The target was an acyl carrier protein from an unclassified Streptomyces.

Target sequence: MDPIFSTVVTCLHKVLAREVPIEPETSIISDLGLDSLQMIELLLTVEDALQVELDFENMDMDCLESVDAFCRFVSTKG

Starting antibody Fv, numbered sequentially along each chain: VH: EVQLVQSGAEVKKPGESLKISCKGSGYTFTDSIMGWVRQMPGKGLEWMGIILVRDSIIRYSPSFQGQVTISADKSISTAYLQWSSLKASDTAMYYCARATGDSGGFDFWGQGTLVTVSS VL: DIQMTQSPSSLSASVGDRVTITCRASQSVLFFLNWYQQKPGKAPKLLIYAADNLGSGVPSRFSGSGSGTDFTLTISSLQPEDFATYYCQQSLSRSWTFGQGTKVEVK

Co-folded model of the target and the binder:
């Protein structure tokens, strides 16, 4: 299992405060419905868990279209 | 009713330590990001850093990294800003402010703590 | 760090005027842009969050627009209580940078 994917799923569960099924194609915006603060919390939590600095300068909303896309964004910075 | 109540004004000398507090009430303290903002006399707002209280994740502005310590005590719903050695240039108003999921911004602010550092 | 530049730095206006303040980010902040009002001797007050959402209890004469790098705060009909300093702030990056402020003065 991809360690970035499993970490991102754990962070999403923490931010949502519930465990829901999450697949690579799950949309962070439309399926999980994160609001603006939850998106910020996700970014902070992922940075802390992976001990990386995410490249917010190159972040766009497309990286939140699926968990897989977000994992690719995260992996290019870590 | 949401309230953020900060500790009182401080008059200090250079080199002294200081810890100021911000007590939140009327909301679930652990569901928030708490931030600290400096405002020097006659100047604008400067973001100092934040704490994601649930996980104790702290981020500092580069200008304040290593200059201050941000912390929180969940058991008493209180956030802290701390200096180990004050400088005269630390003279300013210091605000705490919270962010929650509904707003995405700093929606409630403390009354401010005036810190005066002079020889 | 993402720099936030407000225009103008100050302006003079009369009650009833339409006031427009702009905020430009040095790089895209998507929609993570907030506006605050601060009166002398008071803590700031949230006006607009996530670019265009009205804060709680904020009068409807305030509105926000924009995304990416260019954002606007509009006061449709200035009231006496609106003479204040206004700040934008981005909250996307790890450094939640404020703009330098825009002072709205009576004239």
């Amino acid at each position: 299992m991809d360690p970035i994917f499993s970490t991102v799923v754990t962070c999403l569960h923490k931010v949502l405060a519930r465990e829901v099924p999450i697949e690579p194609e799950t949309s962070i915006i439309s399926d999980l419905g994160l609001d603006s603060l939850q998106m910020i919390e996700l970014l902070l939590t992922v940075e802390d868990a992976l001990q990386v600095e995410l490249d917010f300068e190159n972040m766009d909303m497309d990286c939140l279209e699926s968990v897989d896309a977000f994992c690719r964004f995260v992996s290019t910075k870590g | 009713e949401v309230q953020l109540v900060q500790s009182g004004a401080e008059v200090k000398k250079p080199g002294e330590s200081l810890k100021i507090s911000c007590k939140g009430s009327g909301y679930t303290f652990t569901d928030s990001i708490m931030g600290w903002v400096r405002q020097m006399p006659g100047k604008g707002l400067e973001w100092m850093g934040i704490i994601l209280v649930r996980d104790s994740i702290i981020r500092y502005s580069p200008s304040f990294q290593g200059q201050v310590t941000i912390s929180a005590d969940k058991s008493i719903s209180t956030a802290y800003l701390q200096w180990s050695s004050l400088k005269a240039s630390d003279t300013a108003m210091y605000y705490c402010a919270r962010a929650t999921g509904d707003s995405g911004g700093f929606d409630f602010w403390g009354q401010g703590t005036l810190v005066t550092v002079s020889s | 760090d993402i720099q936030m530049t407000q225009s103008p730095s100050s302006l003079s206006a009369s009650v009833g005027d339409r006031v427009t303040i702009t905020c430009r980010a040095s790089q895209s902040v998507l929609f993570f842009l907030n506006w605050y009002q601060q009166k002398p001797g008071k803590a700031p007050k949230l006006l607009i969050y996530a670019a265009d959402n009205l804060g709680s209890g904020v009068p409807s004469r305030f509105s926000g627009s924009g995304s990416g790098t260019d954002f606007t705060l509009t006061i449709s009909s200035l009231q006496p209580e609106d003479f204040a300093t206004y700040y934008c702030q981005q909250s996307l990056s790890r450094s939640w940078t404020f703009g330098q402020g825009t002072k709205v003065e009576v004239k």

All structures and binding outcomes here were computed, not measured.

The first variant put leucine in place of light-chain Ser91, a CDR-L3 residue that only grazed target Ile40. Predicted binding was stronger, and this became the running best. The leucine rested against Ile40, probably covering that hydrophobic side chain better than a small, polar serine could.

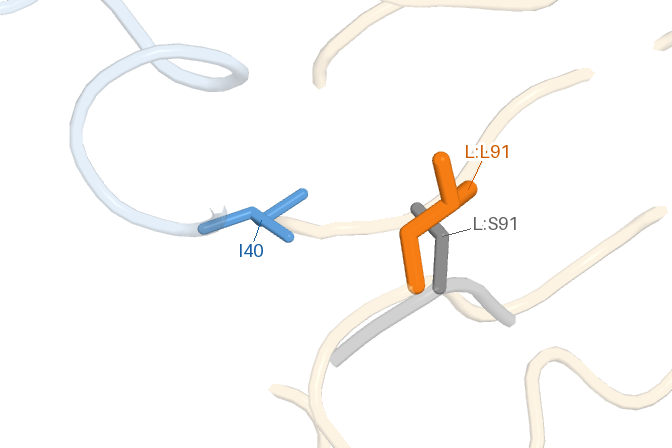
Leucine (orange) in place of light-chain Ser91 (gray), with target Ile40 (blue). In every panel, a dashed line is a polar contact in that particular model; only those that persist from model to model count as bonds in the text.

Next came aspartate in place of heavy-chain Gly101, in CDR-H3, and threonine in place of light-chain Ser93. The glycine had brushed target Asp35 and Leu37, the serine target Phe56. The calculation disfavored the pair. Threonine made fuller contact with Phe56, but the aspartate sat near target Glu41, suggesting charge repulsion.

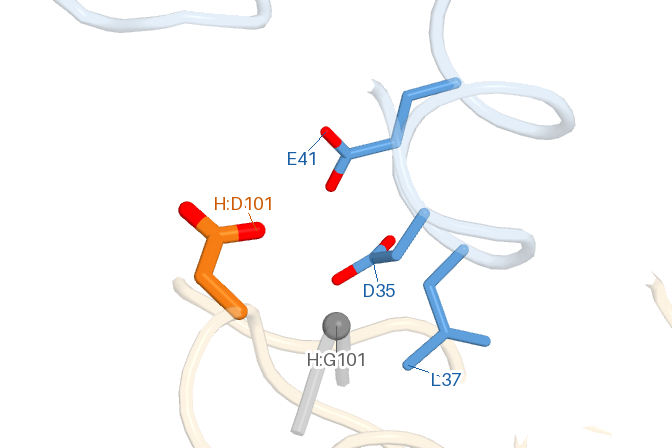
Aspartate in place of heavy-chain Gly101, with target Asp35, Leu37 and Glu41.

Tryptophan in place of heavy-chain Gly101 was paired with lysine in place of heavy-chain Arg59. That CDR-H2 arginine had formed a salt bridge with target Glu47 and lain against target Leu44, hydrogen-bonding to its backbone. Predicted binding was much weaker. Lysine kept the salt bridge but not the hydrogen bond, the new tryptophan met target Glu41, and light-chain Trp96 left target Ile40. Either change could have been responsible.

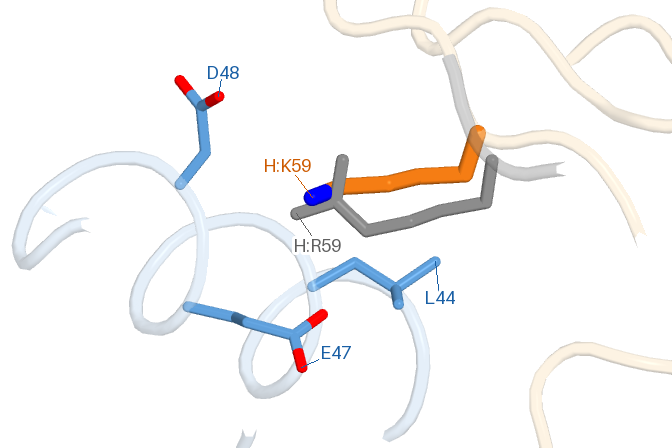
Lysine in place of heavy-chain Arg59, with target Leu44, Glu47 and Asp48.

Phenylalanine in place of light-chain Leu92 and alanine in place of light-chain Ser93 altered two neighbors of target Phe56. Predicted binding was essentially unchanged, and the running best stood. Both new residues touched Phe56, and the phenylalanine also reached target Met59, apparently for no net gain.

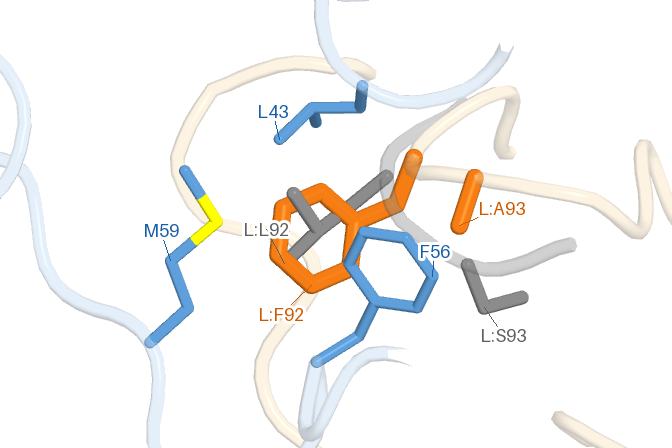
Phenylalanine and alanine in place of light-chain Leu92 and Ser93, with target Leu43, Phe56 and Met59.

Lysine in place of heavy-chain Arg59 returned, now with tryptophan in place of light-chain Leu91, the partner of target Ile40. The calculation strongly disfavored this variant. Lysine again missed the backbone hydrogen bond. The tryptophan spread across target Ser36, Leu37 and Ile40, while light-chain Phe31 lost Ser36, so the large ring may have crowded its neighbors.

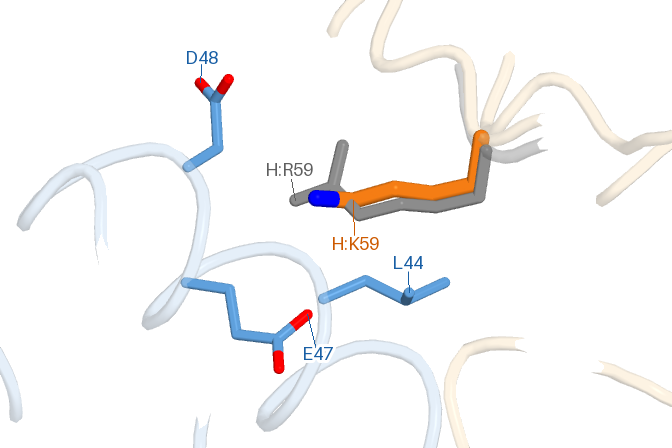
Lysine in place of heavy-chain Arg59, with target Leu44, Glu47 and Asp48.

Another variant had phenylalanine in place of heavy-chain Thr100, which skimmed target Leu37, and asparagine in place of light-chain Phe32, which covered target Ser36, Met39 and Ile40 from CDR-L1. By the model, it was less likely to bind. The new phenylalanine gained nothing and the asparagine only grazed Ser36, so lost hydrophobic cover was the likely cost.

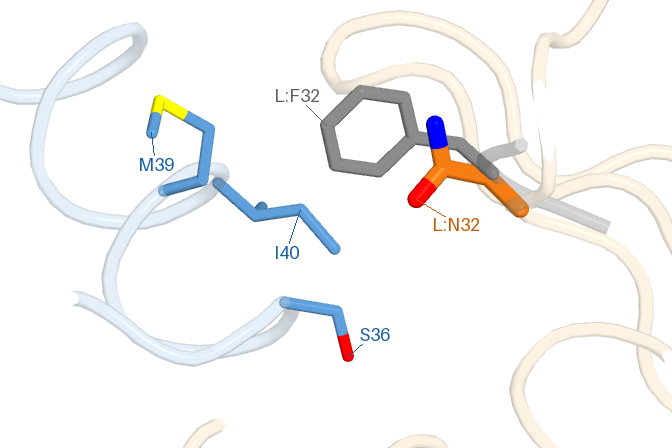
Asparagine in place of light-chain Phe32, with target Ser36, Met39 and Ile40.

Tyrosines then went in place of light-chain Phe31, which touched target Ser36, Met39 and Met61, and light-chain Arg94. The arginine had paired with target Glu47, contacted Glu53 and Phe56, and hydrogen-bonded to the Leu54 backbone. Predicted binding was far weaker. Tyr31 traded target Met39 for Ile29, and Tyr94 kept only Phe56. Removing a positive charge from this acidic patch plausibly contributed.

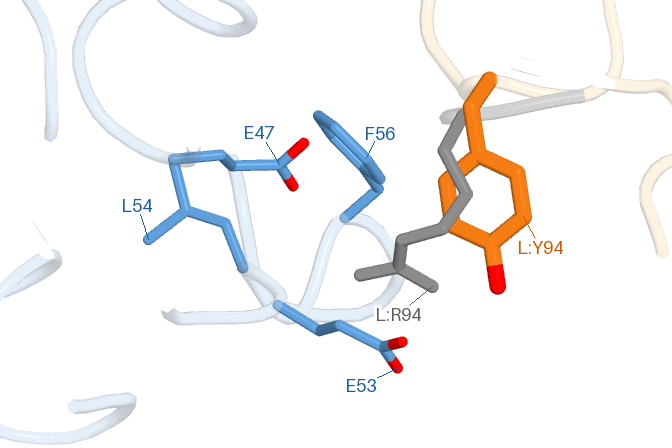
Tyrosine in place of light-chain Arg94, with target Glu47, Glu53, Leu54 and Phe56.

Glutamate in place of heavy-chain Asp55, a CDR-H2 residue that scarcely reached target Lys14 and Thr45, came with isoleucine in place of heavy-chain Thr100. The pair was computed to be favorable and joined the running best. The longer glutamate formed a salt bridge with Lys14, although heavy-chain Arg54 lost its own with target Glu41. Isoleucine still only skimmed target Leu37, making glutamate the likelier contributor, but neither change was tested alone.

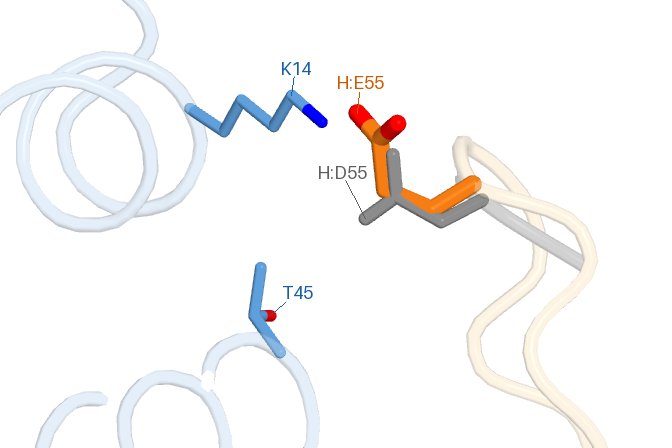
Glutamate in place of heavy-chain Asp55, with target Lys14 and Thr45.

The heavy chain next received asparagine in place of Arg59, which still bonded to the target Leu44 backbone, and proline in place of Gly104, which brushed target Ser36 and Leu37 from CDR-H3. The calculation disfavored them. Asparagine touched Leu44 and proline met target Asp35, but the antibody shifted and CDR-L1 lost contacts along target Met59 to Met61, perhaps outweighing those gains.

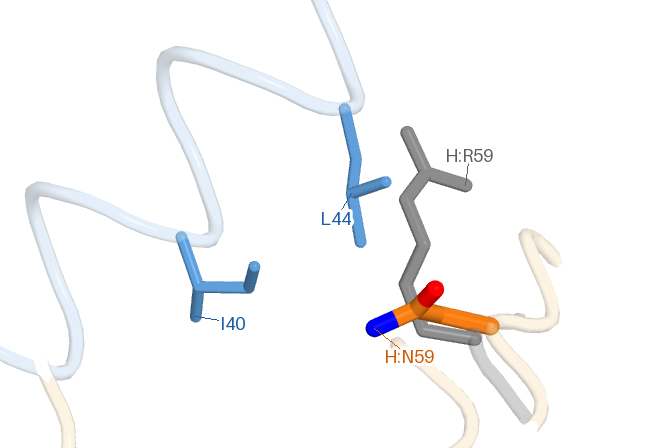
Asparagine in place of heavy-chain Arg59, with target Ile40 and Leu44 and the old binder superimposed on the new pose.

Leucine in place of heavy-chain Ala99 enlarged a CDR-H3 residue already resting on target Leu37. Predicted binding was weaker. Leucine found no additional partner, and light-chain Phe32 came away from target Ser36, suggesting little room for extra bulk.

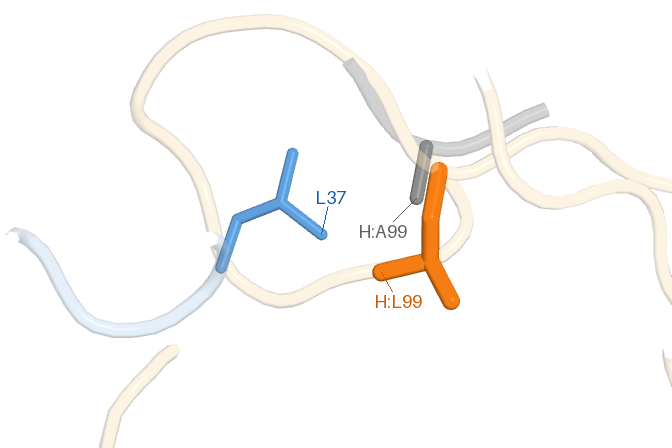
Leucine in place of heavy-chain Ala99, with target Leu37.

Asparagine in place of heavy-chain Arg59, the hydrogen-bond partner of target Leu44, was then tried alone. The model rated it much less likely to bind. Asparagine lay against Leu44 without that bond, and heavy-chain Glu55 lost its salt bridge to target Lys14. In this background, apparently, nothing made up for those losses.

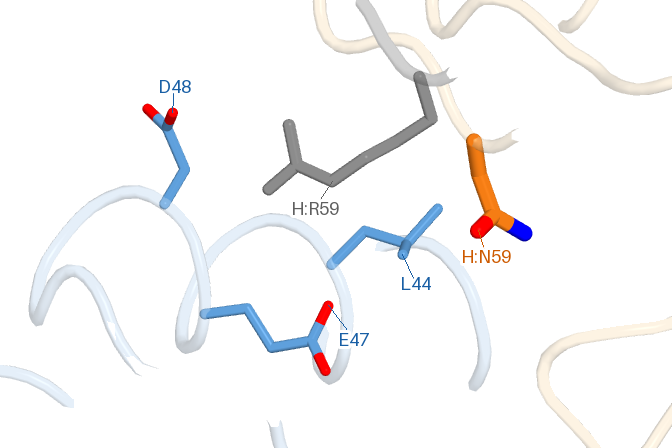
Asparagine in place of heavy-chain Arg59, with target Leu44, Glu47 and Asp48.

Threonine in place of heavy-chain Gly101 was combined with serine in place of light-chain Ala50, a CDR-L2 residue in faint contact with target Ser36. This was computed to be unfavorable. The serine hydrogen-bonded to both the side chain and backbone of Ser36, but threonine merely grazed target Val15 and Gln38, and the salt bridge to target Lys14 disappeared. CDR-H3 may have needed glycine's flexibility.

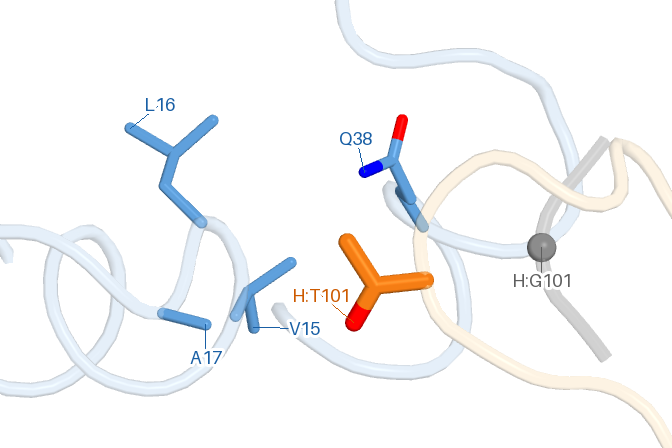
Threonine in place of heavy-chain Gly101, with target Val15, Leu16, Ala17 and Gln38.

Threonine in place of heavy-chain Gly101 and proline in place of heavy-chain Gly104 replaced two glycines bordering target Leu37. Predicted binding was much weaker. Threonine hardly reached target Gln38 and Glu41, and proline had no consistent partner. The loop had probably been stiffened for little return.

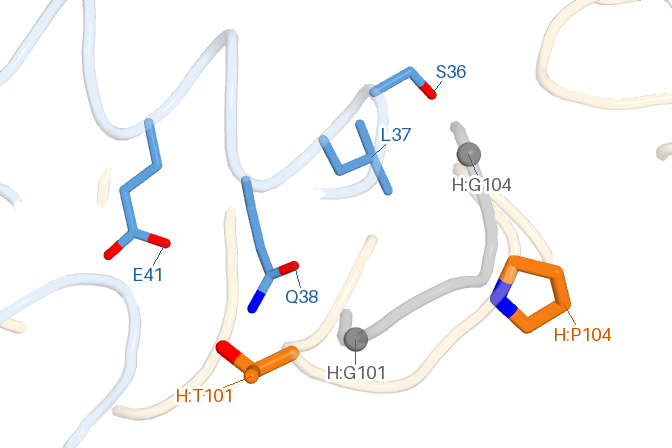
Threonine and proline in place of heavy-chain Gly101 and Gly104, with target Ser36, Leu37, Gln38 and Glu41.

Arginine went in place of light-chain Ser93, then resting on target Phe56, and tryptophan in place of light-chain Arg94, then salt-bridged to target Glu47 and Glu53. The calculation disfavored the variant. Both newcomers hydrogen-bonded to the target, and tryptophan covered target Leu43, Leu44 and Phe56. However, the antibody moved and both salt bridges were gone, which likely cost more.

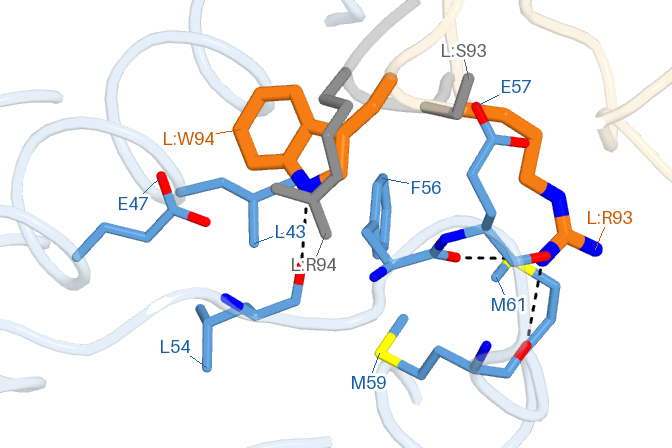
Arginine and tryptophan in place of light-chain Ser93 and Arg94, with target Leu43, Glu47, Leu54, Phe56 and Glu57 and the old binder superimposed on the new pose.

Asparagine in place of light-chain Leu30, which lay along target Met59, Asp60 and Met61, came with lysine in place of light-chain Leu91, beside target Ile40. The result was computed to be highly unfavorable. Asparagine held no lasting contact, and lysine brought a charge against hydrophobic Ile40, which light-chain Phe32 no longer covered. Both changes plausibly weakened the nonpolar packing.

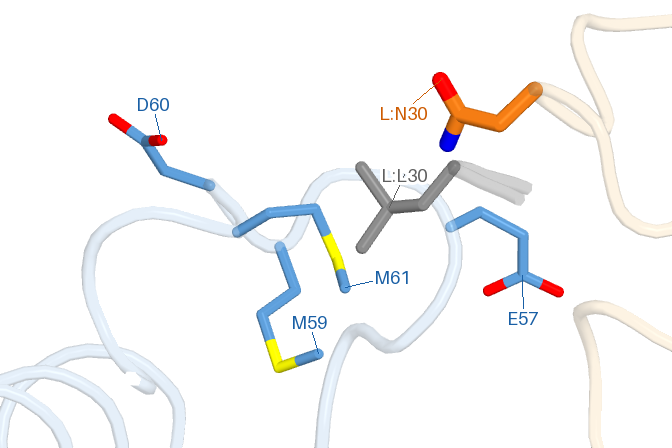
Asparagine in place of light-chain Leu30, with target Glu57, Met59, Asp60 and Met61.

Asparagine in place of heavy-chain Arg59, at target Leu44, was also paired with serine in place of light-chain Ala50, near target Ser36. Predicted binding was stronger, and both changes entered the running best. Asparagine touched Leu44, serine again hydrogen-bonded to Ser36, and heavy-chain Phe106 met target Leu37. Since this asparagine alone had been strongly disfavored, the serine made the difference here, perhaps by anchoring the antibody at Ser36.

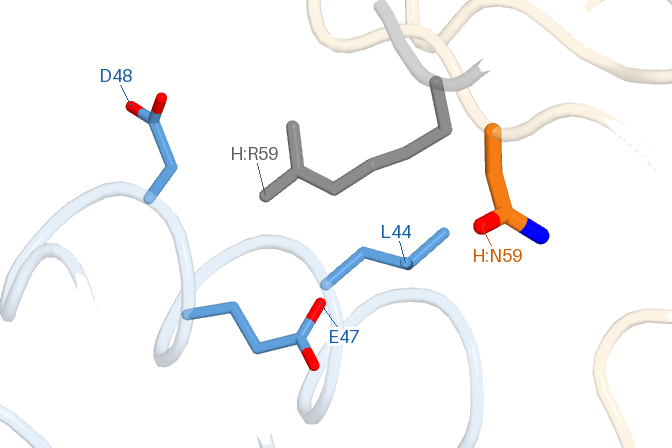
Asparagine in place of heavy-chain Arg59, with target Leu44, Glu47 and Asp48.

That variant was the best overall, carrying light-chain Ser50 and Leu91 with heavy-chain Glu55, Asn59 and Ile100. By the model, it was far more likely to bind than the starting antibody, and its interface was predicted with confidence.

Final sequence: VH: EVQLVQSGAEVKKPGESLKISCKGSGYTFTDSIMGWVRQMPGKGLEWMGIILVRESIINYSPSFQGQVTISADKSISTAYLQWSSLKASDTAMYYCARAIGDSGGFDFWGQGTLVTVSS VL: DIQMTQSPSSLSASVGDRVTITCRASQSVLFFLNWYQQKPGKAPKLLIYSADNLGSGVPSRFSGSGSGTDFTLTISSLQPEDFATYYCQQLLSRSWTFGQGTKVEVK

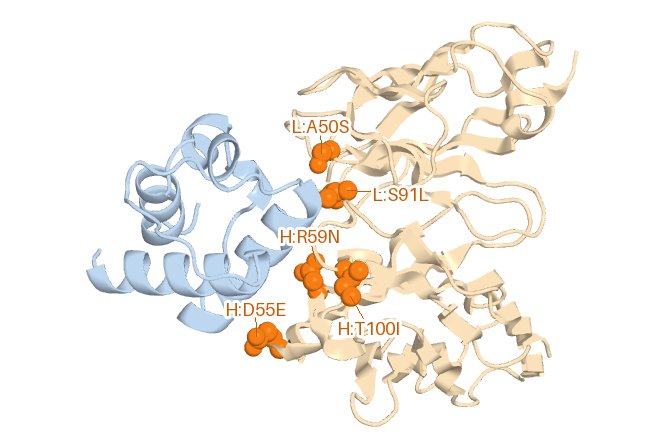
The final complex, with the target pale blue, the antibody pale orange and the changed side chains as orange spheres.

Overall, the predictions favored hydrophobic cover over target Leu37, Met39, Ile40, Phe56 and Met61. Light-chain Leu30, Phe31, Phe32, Leu92 and Trp96 supplied it, along with heavy-chain Ile33 and Phe106, and leucine was preferred to serine at light-chain 91. Around this core they favored a small hydrogen-bonding residue at light-chain 50 for target Ser36, and arginine at light-chain 94 for target Glu47. Heavy-chain Glu55 was favored together with Ile100, although its salt bridge to target Lys14 was not among the final design's main contacts.

The calculation disfavored leucine's extra bulk at heavy-chain 99, and accepted replacement of heavy-chain Arg59 only as asparagine alongside light-chain Ser50. Less certainly, because these changes came in pairs, it argued against replacing heavy-chain Gly101 or Gly104, placing an acid near target Glu41, putting tryptophan or lysine at light-chain 91, or making light-chain 30 or 32 polar.